The target is a YlbF family regulator from Bacillota, or possibly one domain of it. Its binding site is almost entirely helical and mixes aliphatic and aromatic side chains with polar and charged ones.

Target sequence: MDLVSKARELGIEISKSDKFIEYKNLYNQVYKDEKNKEMIDDFRKKVVDYQLNYANKGKESEEELKKLENLQNIMMMNQDLGKFLIAETNFSIELKDIYEAIEKELELE

The binder is a 124-residue nanobody, with the starting sequence: EVQLVESGGGVVQPGRSLRLSCAASGFFFGLFAMHWVRQAPGKGLEWIGNIDFFGGTNYNPSLKSLVTISRDDSTNTLYLQMNSLRAEDTAIYYCARSPPPWLLLLRGSYLDYWGKGTLVTVSS

The predicted pose of the binder on its target:
């Protein structure tokens, strides 16, 4: 079996995972609601602005991080947005674990 | 190694449209969120938006009506379509990658690899 075929099999298994299915369903549910999408767009912009102004420059601001955490908490109080943000995080961790497993086998020492 | 190479920049007249490309290599493109960021002369970096691996997009609200981000996982290419260009859209346009996990980890460097950028000049 060639490498592309193995990668396709991995994609199929990811698509069957509980984390992917929950993320996909909540994504579709949340992004159909214009108000929810606007809140997500605004939050993502604020997160990226922090990254551009601080984290990518090797800096931190506890004041700005607290503002982002407070906004995240407000979004979490919305049941649909809260479930979506949790599902996105859970699926992101699954992908990170998969990527790290592959990367470990490719170490060049 | 991770490489991101933007192209499609140049001089364009106001009111016209332009499509930028970002060719990606050295990583599993289909598993990453990809971002466009721009920097106008003398200004800070401005996030344009991102596209996740499902093709879902999030945009800077101030630019939402003017831009469209798309991706082609079969060619490992990210696109930025810009319409009704204005002089204030003159900038260096960068593509950047965010590693998993994407959203709830606010500390550390989120946009870990960047292209060198492509210059767009909107001038009559």
């Amino acid at each position: 079996m060639d490498l592309v075929s193995k990668a396709r099999e991995l994609g199929i298994e990811i698509s069957k995972s509980d984390k992917f299915i929950e993320y996909k369903n909540l994504y579709n549910q949340v992004y159909k609601d214009e108000k929810n999408k606007e809140m997500i767009d605004d939050f993502r912009k604020k997160v990226v602005d922090y990254q551009l102004n601080y984290a990518n420059k090797g800096k931190e601001s506890e004041e700005e991080l607290k503002k982002l955490e407070n906004l995240q908490n407000i979004m979490m109080m919305n049941q649909d947005l809260g479930k979506f943000l949790i599902a996105e995080t859970n699926f992101s961790i699954e992908l990170k674990d998969i990527y790290e497993a592959i990367e470990k086998e490719l170490e060049l020492e | 190694e991770v490489q991101l190479v933007e192209s499609g920049g140049g001089v364009v007249q106001p009111g016209r449209s332009l499509r930028l490309s970002c060719a990606a290599s050295g990583f599993f493109f289909g598993l990453f969120a990809m971002h466009w960021v721009r920097q106008a002369p003398g200004k800070g970096l401005e996030w344009i938006g991102n596209i996740d691996f499902f093709g879902g997009t999030n945009y800077n609200p101030s630019l939402k009506s003017l831009v469209t981000i798309s991706r082609d996982d079969s060619t490992n290419t990210l696109y930025l379509q810009m319409n009704s260009l204005r002089a204030e859209d003159t900038a260096i346009y960068y593509c950047a990658r965010s590693p998993p996990p994407w959203l709830l980890l606010l500390r550390g460097s989120y946009l870990d690899y960047w292209g060198k950028g492509t210059l767009v000049t909107v001038s009559s």

Residues are numbered sequentially along each chain, not by an antibody scheme. All structures and binding effects described here are computed rather than measured. Each mutant is made from, and compared with, the best design so far.

## Mutant 1: L104Y

Leu104, in CDR3, rests against target Thr89. Taken alone, the L104Y mutant is predicted to bind about as tightly as the starting design, which is retained. The tyrosine finds no steady partner, and binder Leu106 loses its backbone hydrogen bond to target Gln51, suggesting that these contacts contribute little in this design.

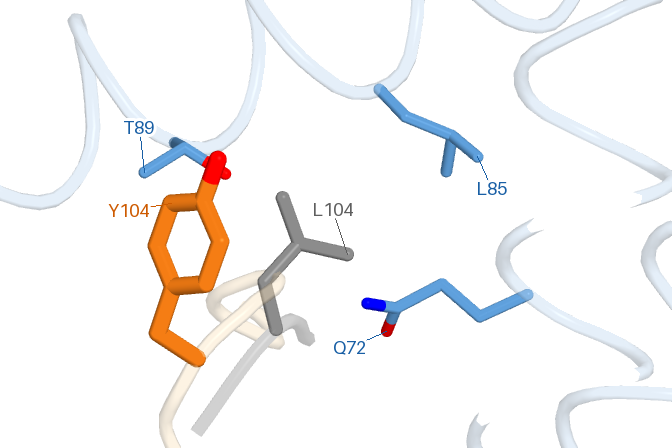
L104Y beside target Gln72, Leu85 and Thr89, with the old side chain gray, the new one orange and target residues blue. Each close-up shows one of several predicted models, with close polar atoms joined by dashes; the text counts only contacts that most of the models share.

## Mutant 2: L31F and Y110P

Leu31 in CDR1 grazes target Leu95, while Tyr110 in CDR3 lies against target Gln51 and hydrogen-bonds to it through the backbone. With L31F and Y110P, predicted binding improves, and both are carried forward. Phe31 reaches target Ile98, whereas Pro110 only brushes Gln51. The ring may fill a hydrophobic patch better than leucine, although the two effects cannot be separated.

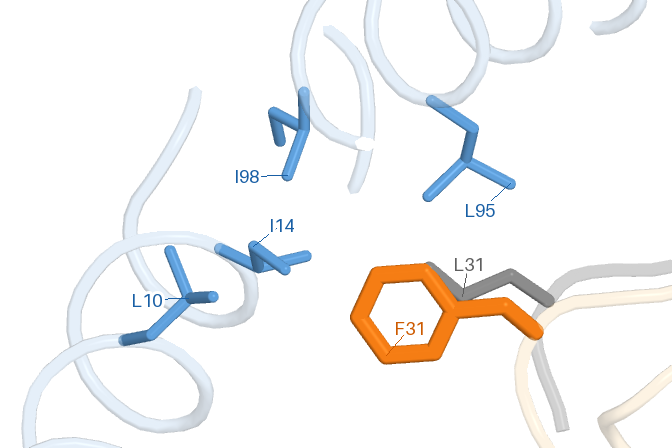
L31F among target Leu10, Ile14, Leu95 and Ile98.

## Mutant 3: F28M and F54Y

Phe28 in CDR1 contacts target Tyr99 and Ile102, and Phe54 in CDR2 contacts target Phe20 and Tyr23. F28M with F54Y gives a far worse predicted binder. No reliable pose emerges, so the cost could lie in the lost ring, the added hydroxyl or both.

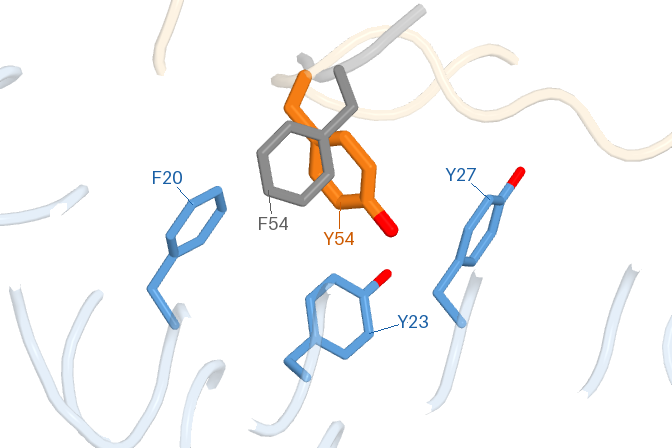
F54Y near target Phe20, Tyr23 and Tyr27.

## Mutant 4: L104N and L111G

Within CDR3, Leu104 lightly touches target Gln72 and Thr89, and Leu111 skims target Leu52. Combining L104N and L111G is likely a large setback, and the complex cannot be modelled with confidence. The light contacts hardly explain this, though losing both leucines may unsettle the loop.

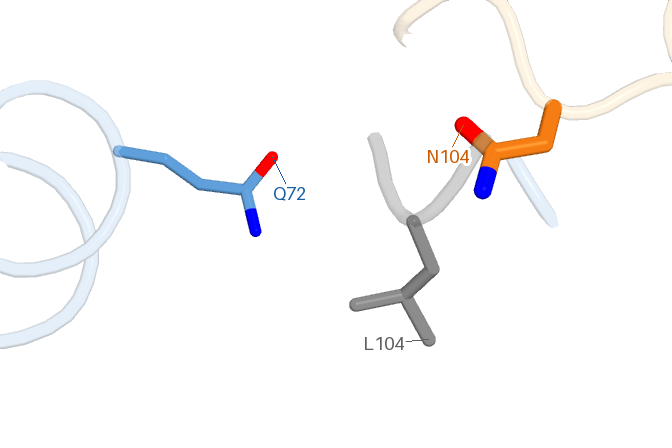
L104N, laid onto the earlier design's pose, beside target Gln72.

## Mutant 5: P101G

Pro101 in CDR3 makes marginal contact with target Ser92. The P101G mutant outperforms the best design so far in predicted binding and replaces it. Gly101 only grazes target Thr89 and Ser92, but binder Phe31 now meets target Leu95, and binder Phe54 meets target Tyr27. A freer backbone may let the neighbouring loops settle more closely.

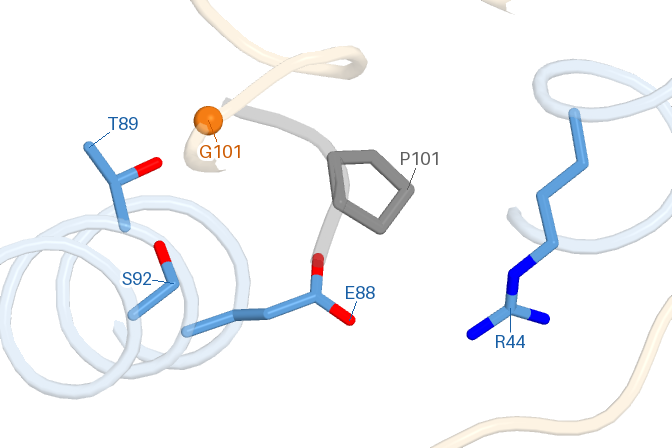
P101G near target Glu88, Thr89 and Ser92.

## Mutant 6: F53V and G55V

In CDR2, Phe53 sits against target Tyr23, Phe91 and Leu95, and Gly55 just reaches target Tyr27. Taken together, F53V and G55V are expected to weaken binding greatly. Val53 has no steady contact, Val55 presses on Tyr23 and Tyr27, and the pose shifts, with binder Phe54 leaving target Tyr23, Lys24 and Tyr27. Valine may be too short at the first position, too bulky at the second, or both.

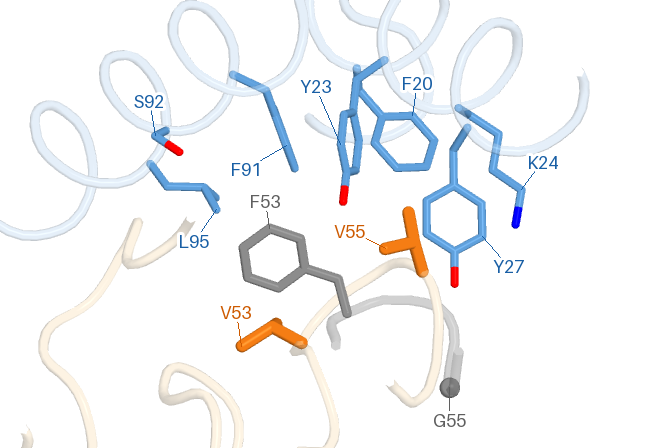
F53V and G55V with target Tyr23, Tyr27, Phe91 and Leu95.

## Mutant 7: L111H

Leu111 in CDR3 now lies against target Gln51 and forms a backbone hydrogen bond to it. With L111H, predicted binding suffers badly. Histidine loses both interactions and only skims target Val48 and Leu52. A polar ring seems a poor substitute for leucine beside these aliphatic residues.

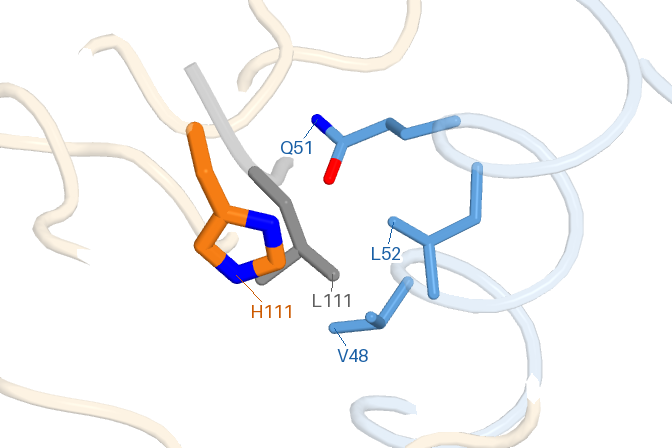
L111H beside target Val48, Gln51 and Leu52.

## Mutant 8: F53L

Phe53 in CDR2 contacts target Tyr23, Phe91 and Leu95. F53L yields a better predicted binder and is kept. Leucine retains only the Tyr23 contact, but binder Phe28 gains target Leu10 and a backbone hydrogen bond to target Tyr99, while binder Phe31 gains target Ile14. A smaller side chain that still reaches farther than valine may allow CDR1 to seat better.

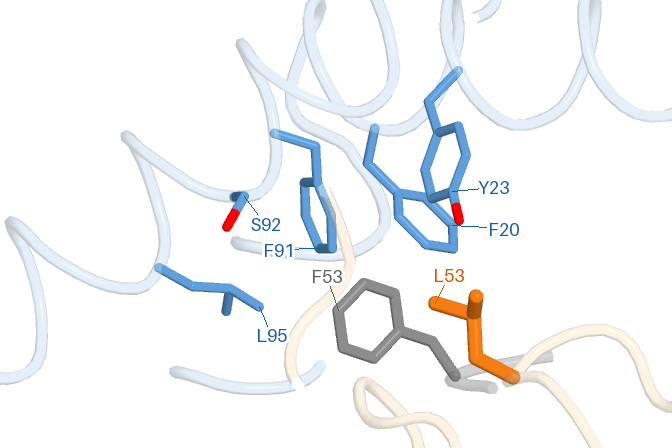
F53L among target Tyr23, Phe91 and Leu95.

## Mutant 9: A33F and P99N

Ala33 in CDR1 has no stable contact, and Pro99 in CDR3 brushes target Ser92. The pairing of A33F and P99N is likely an improvement, and both are carried forward. Phe33 lies against target Arg44, Asn99 hydrogen-bonds to Ser92, and binder Leu103 gains target Phe43, Arg44 and Val47. Aromatic rings pair well with arginine, as amides do with hydroxyls, so either mutation could contribute.

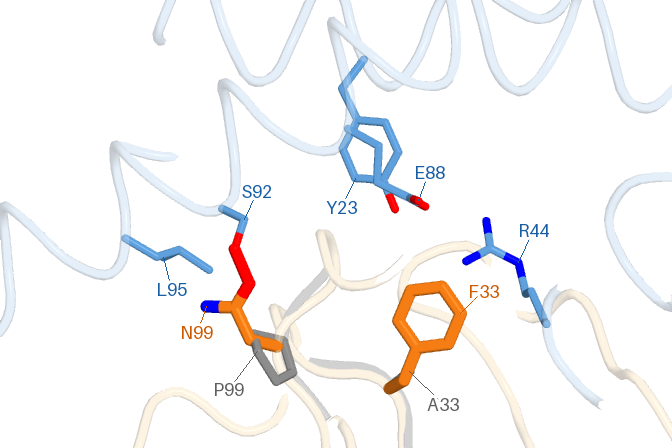
A33F and P99N with target Arg44, Glu88 and Ser92.

## Mutant 10: P110G

Pro110 in CDR3 rests on target Gln51. In predicted binding, the P110G mutant underperforms the best design so far. Glycine scarcely reaches Gln51, and binder Leu103 loses target Arg44. The proline ring probably supplies both contact surface and useful stiffness at this point in the loop.

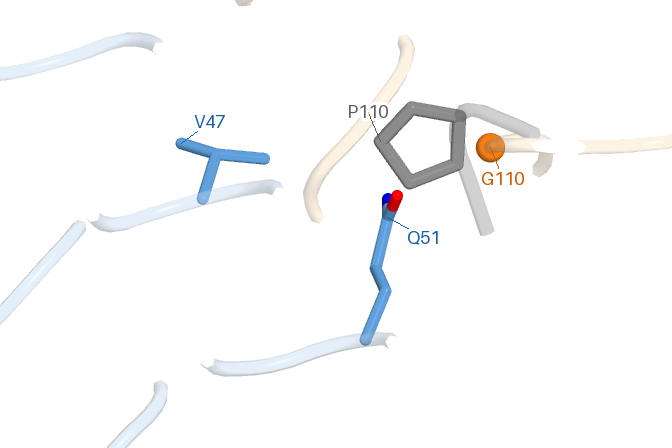
P110G beside target Val47 and Gln51.

## Mutant 11: G101N and L111P

In CDR3, Gly101 grazes target Glu88, Thr89 and Ser92, while Leu111 contacts target Val48 and Gln51. Taken together, G101N and L111P are predicted to loosen binding severely. Asn101 hydrogen-bonds to Thr89, but Pro111 loses the backbone bond to Gln51, and binder Leu103 leaves target Phe43, Arg44 and Val47. Proline's lack of an amide hydrogen may be responsible, although the loss of glycine could also matter.

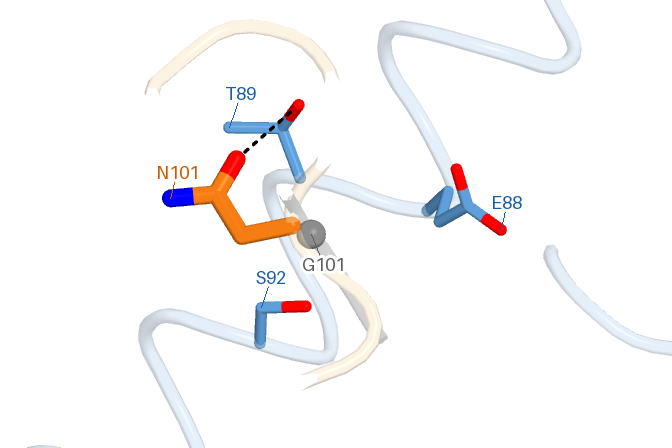
G101N near target Glu88, Thr89 and Ser92.

## Mutant 12: F33N and F54M

Phe33 in CDR1 touches target Arg44, and Phe54 in CDR2 nestles among target Phe20, Tyr23, Lys24 and Tyr27. With F33N and F54M, computed binding suffers greatly. Asn33 merely brushes target Glu88, and Met54 keeps only Lys24 and Tyr27. Lost aromatic packing at either site is a plausible cause.

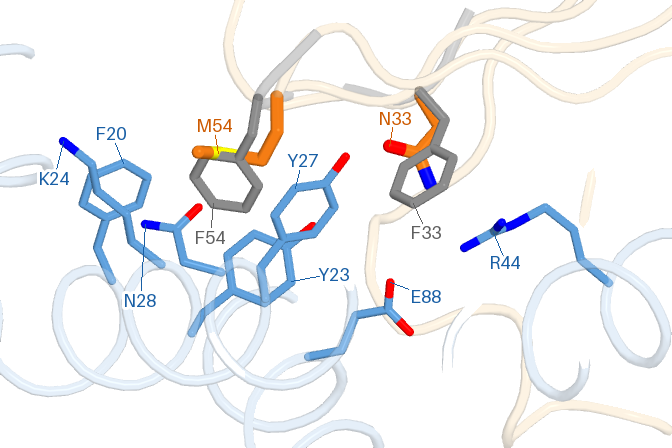
F33N and F54M with target Phe20, Tyr23, Lys24, Tyr27 and Arg44.

## Mutant 13: F32Y

Phe32 in CDR1 lies against target Tyr99. F32Y brings essentially no change in predicted binding and is not kept. Tyrosine preserves that contact and adds target Leu95, so the hydroxyl appears to be tolerated without benefit.

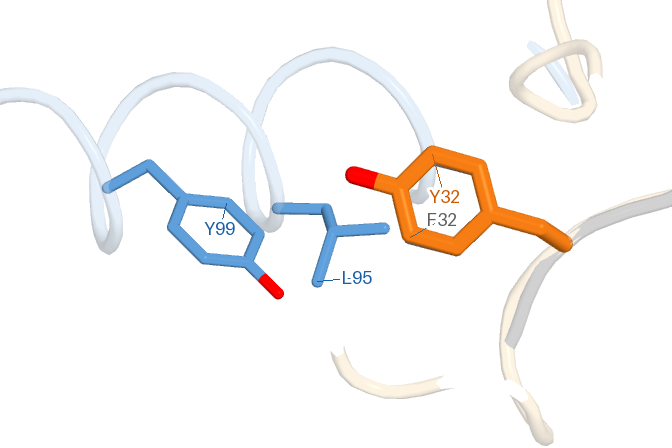
F32Y beside target Leu95 and Tyr99.

## Mutant 14: F31S and F54E

Phe31 in CDR1 is surrounded by target Gly11, Ile14, Phe20, Phe91 and Leu95, and Phe54 in CDR2 by target Phe20, Tyr23, Lys24 and Tyr27. F31S with F54E is likely a major setback. There is no dependable pose to inspect, but a small polar side chain and a charged one presumably suit these largely hydrophobic surfaces poorly.

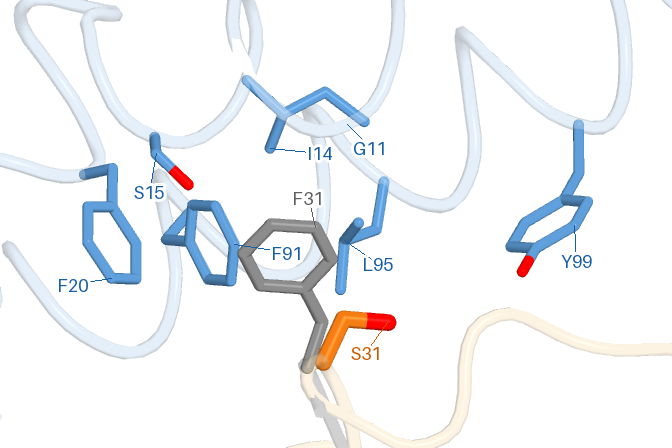
F31S, laid onto the earlier design's pose, among target Ile14, Phe20, Phe91 and Leu95.

## Mutant 15: F27R and F33Y

In CDR1, Phe27 skims target Tyr99 and Phe33 rests on target Arg44. The mutant carrying F27R and F33Y falls short of the best design so far in modelled binding. Arg27 grazes target Ala7, and Tyr33 hydrogen-bonds to target Arg44 and Glu88. However, binder Phe28 and Asn99 lose their hydrogen bonds to the target, which may outweigh the new ones.

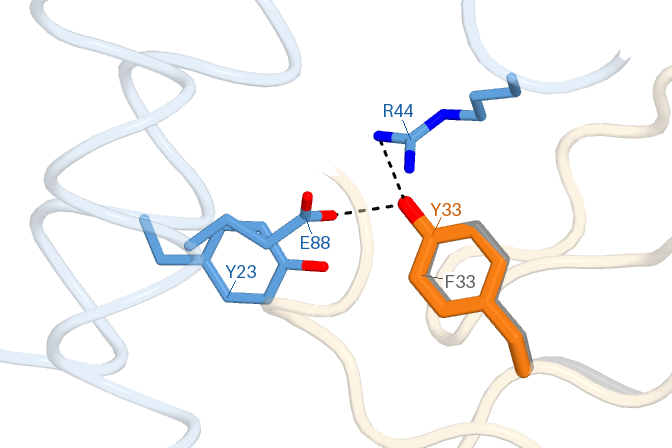
F33Y near target Tyr23, Arg44 and Glu88.

## Mutant 16: L106F

Leu106 in CDR3 contacts target Leu68, Glu69 and Gln72. Taken alone, L106F is expected to leave binding about as tight as before, and it is not kept. The ring adds target Val47, but binder Leu103 loses target Phe43, so gains and losses may cancel.

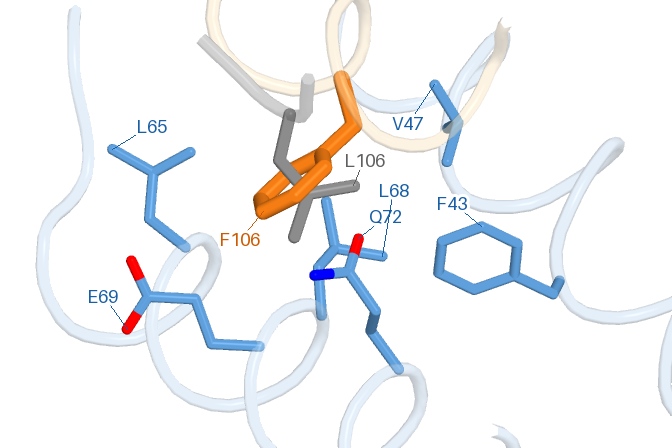
L106F among target Val47, Leu68, Glu69 and Gln72.

## Mutant 17: D52L

Asp52 in CDR2 touches and hydrogen-bonds to target Tyr27. With D52L, predicted binding suffers sharply. Leucine contacts target Tyr23 and Tyr27, but its side chain cannot form the bond. The pose shifts, and binder Phe28 loses target Leu10 and Ile14, suggesting that the aspartate helps to position the binder.

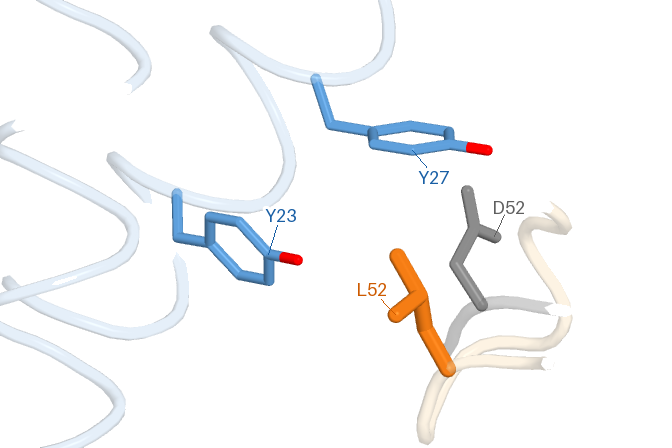
D52L beside target Tyr23 and Tyr27.

## Mutant 18: S109G and L111G

Ser109 and Leu111 in CDR3 both lie against target Gln51, with Leu111 also bonding to it through the backbone and touching target Val48. S109G with L111G makes a far worse predicted binder. Gly109 hardly reaches Gln51, and Gly111 has no lasting contact. The glycines probably remove packing and loosen the loop, consistent with the poor showing of the other mutants lacking Leu111.

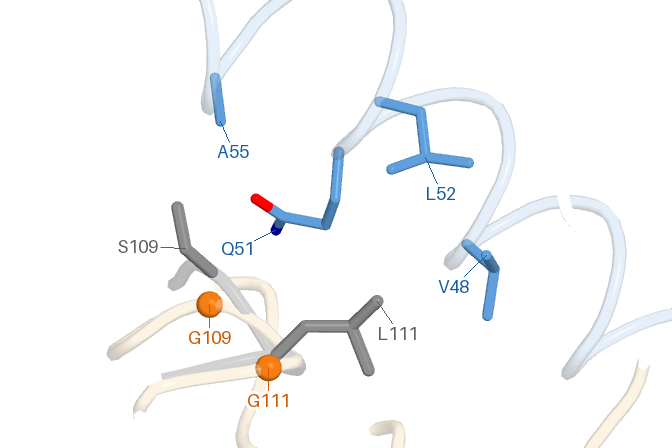
S109G and L111G near target Val48, Gln51 and Leu52.

## Mutant 19: N99P and L106I

In CDR3, Asn99 hydrogen-bonds to target Ser92, and Leu106 contacts target Leu68, Glu69 and Gln72. N99P with L106I is likely neutral, and neither is kept. Pro99 loses the bond, while Ile106 exchanges Glu69 for target Phe43. Unless isoleucine compensates, the bond to Ser92 appears dispensable.

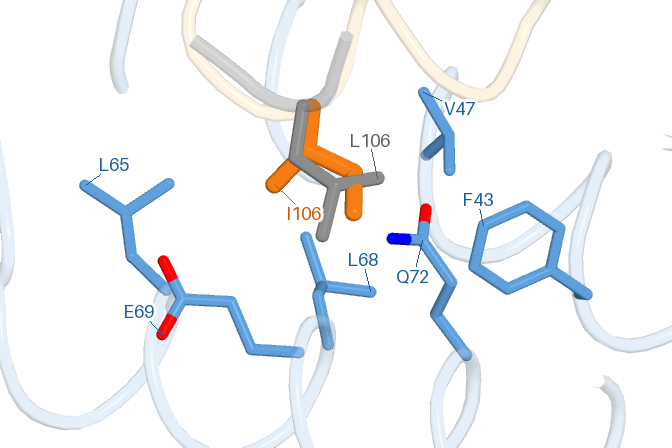
L106I among target Phe43, Leu68, Glu69 and Gln72.

## The resulting design and its interface

The best design overall is mutant 9, which carries L31F, A33F, F53L, P99N, P101G and Y110P. It is predicted to bind far better than the starting design, with a confidently modelled interface.

Its sequence is: EVQLVESGGGVVQPGRSLRLSCAASGFFFGFFFMHWVRQAPGKGLEWIGNIDLFGGTNYNPSLKSLVTISRDDSTNTLYLQMNSLRAEDTAIYYCARSNPGWLLLLRGSPLDYWGKGTLVTVSS

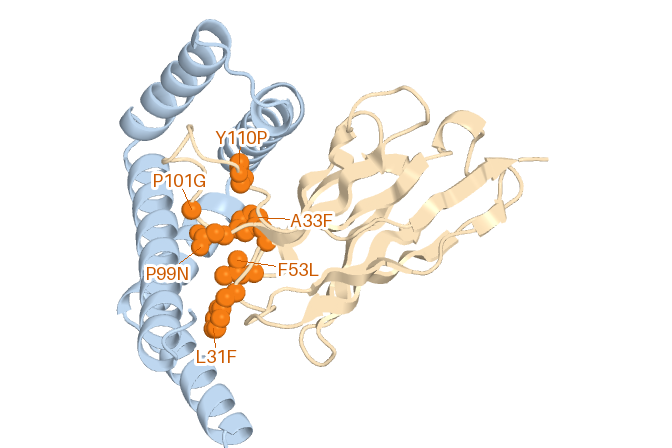
The whole complex, with the target pale blue, the binder pale orange and side chains that differ from the start as orange spheres.

The predictions favor large hydrophobic side chains in CDR1 and CDR2. Binder Phe28 and Phe31 cover the surface around target Ile14, binder Phe54 meets target Phe20, Tyr23 and Tyr27, and binder Phe33 lies on target Arg44, although the evidence for each ring comes from paired mutations. Single mutations support leucine over phenylalanine at binder position 53, and a hydrogen-bonding aspartate over leucine at 52.

In CDR3, the predictions favor glycine at 101, proline at 110 and especially leucine at 111, against target Val48 and Gln51. Binder Leu103 and Leu104 cover further hydrophobic surface around target Leu85, and binder Arg107 forms salt bridges with target Glu60 and Glu62, though positions 103 and 107 are untested. Binder positions 32 and 106 appear to accept similar side chains without gain. The changes to avoid are replacing binder Leu111 or Asp52, stripping the aromatic contacts, and giving up close packing for an extra hydrogen bond.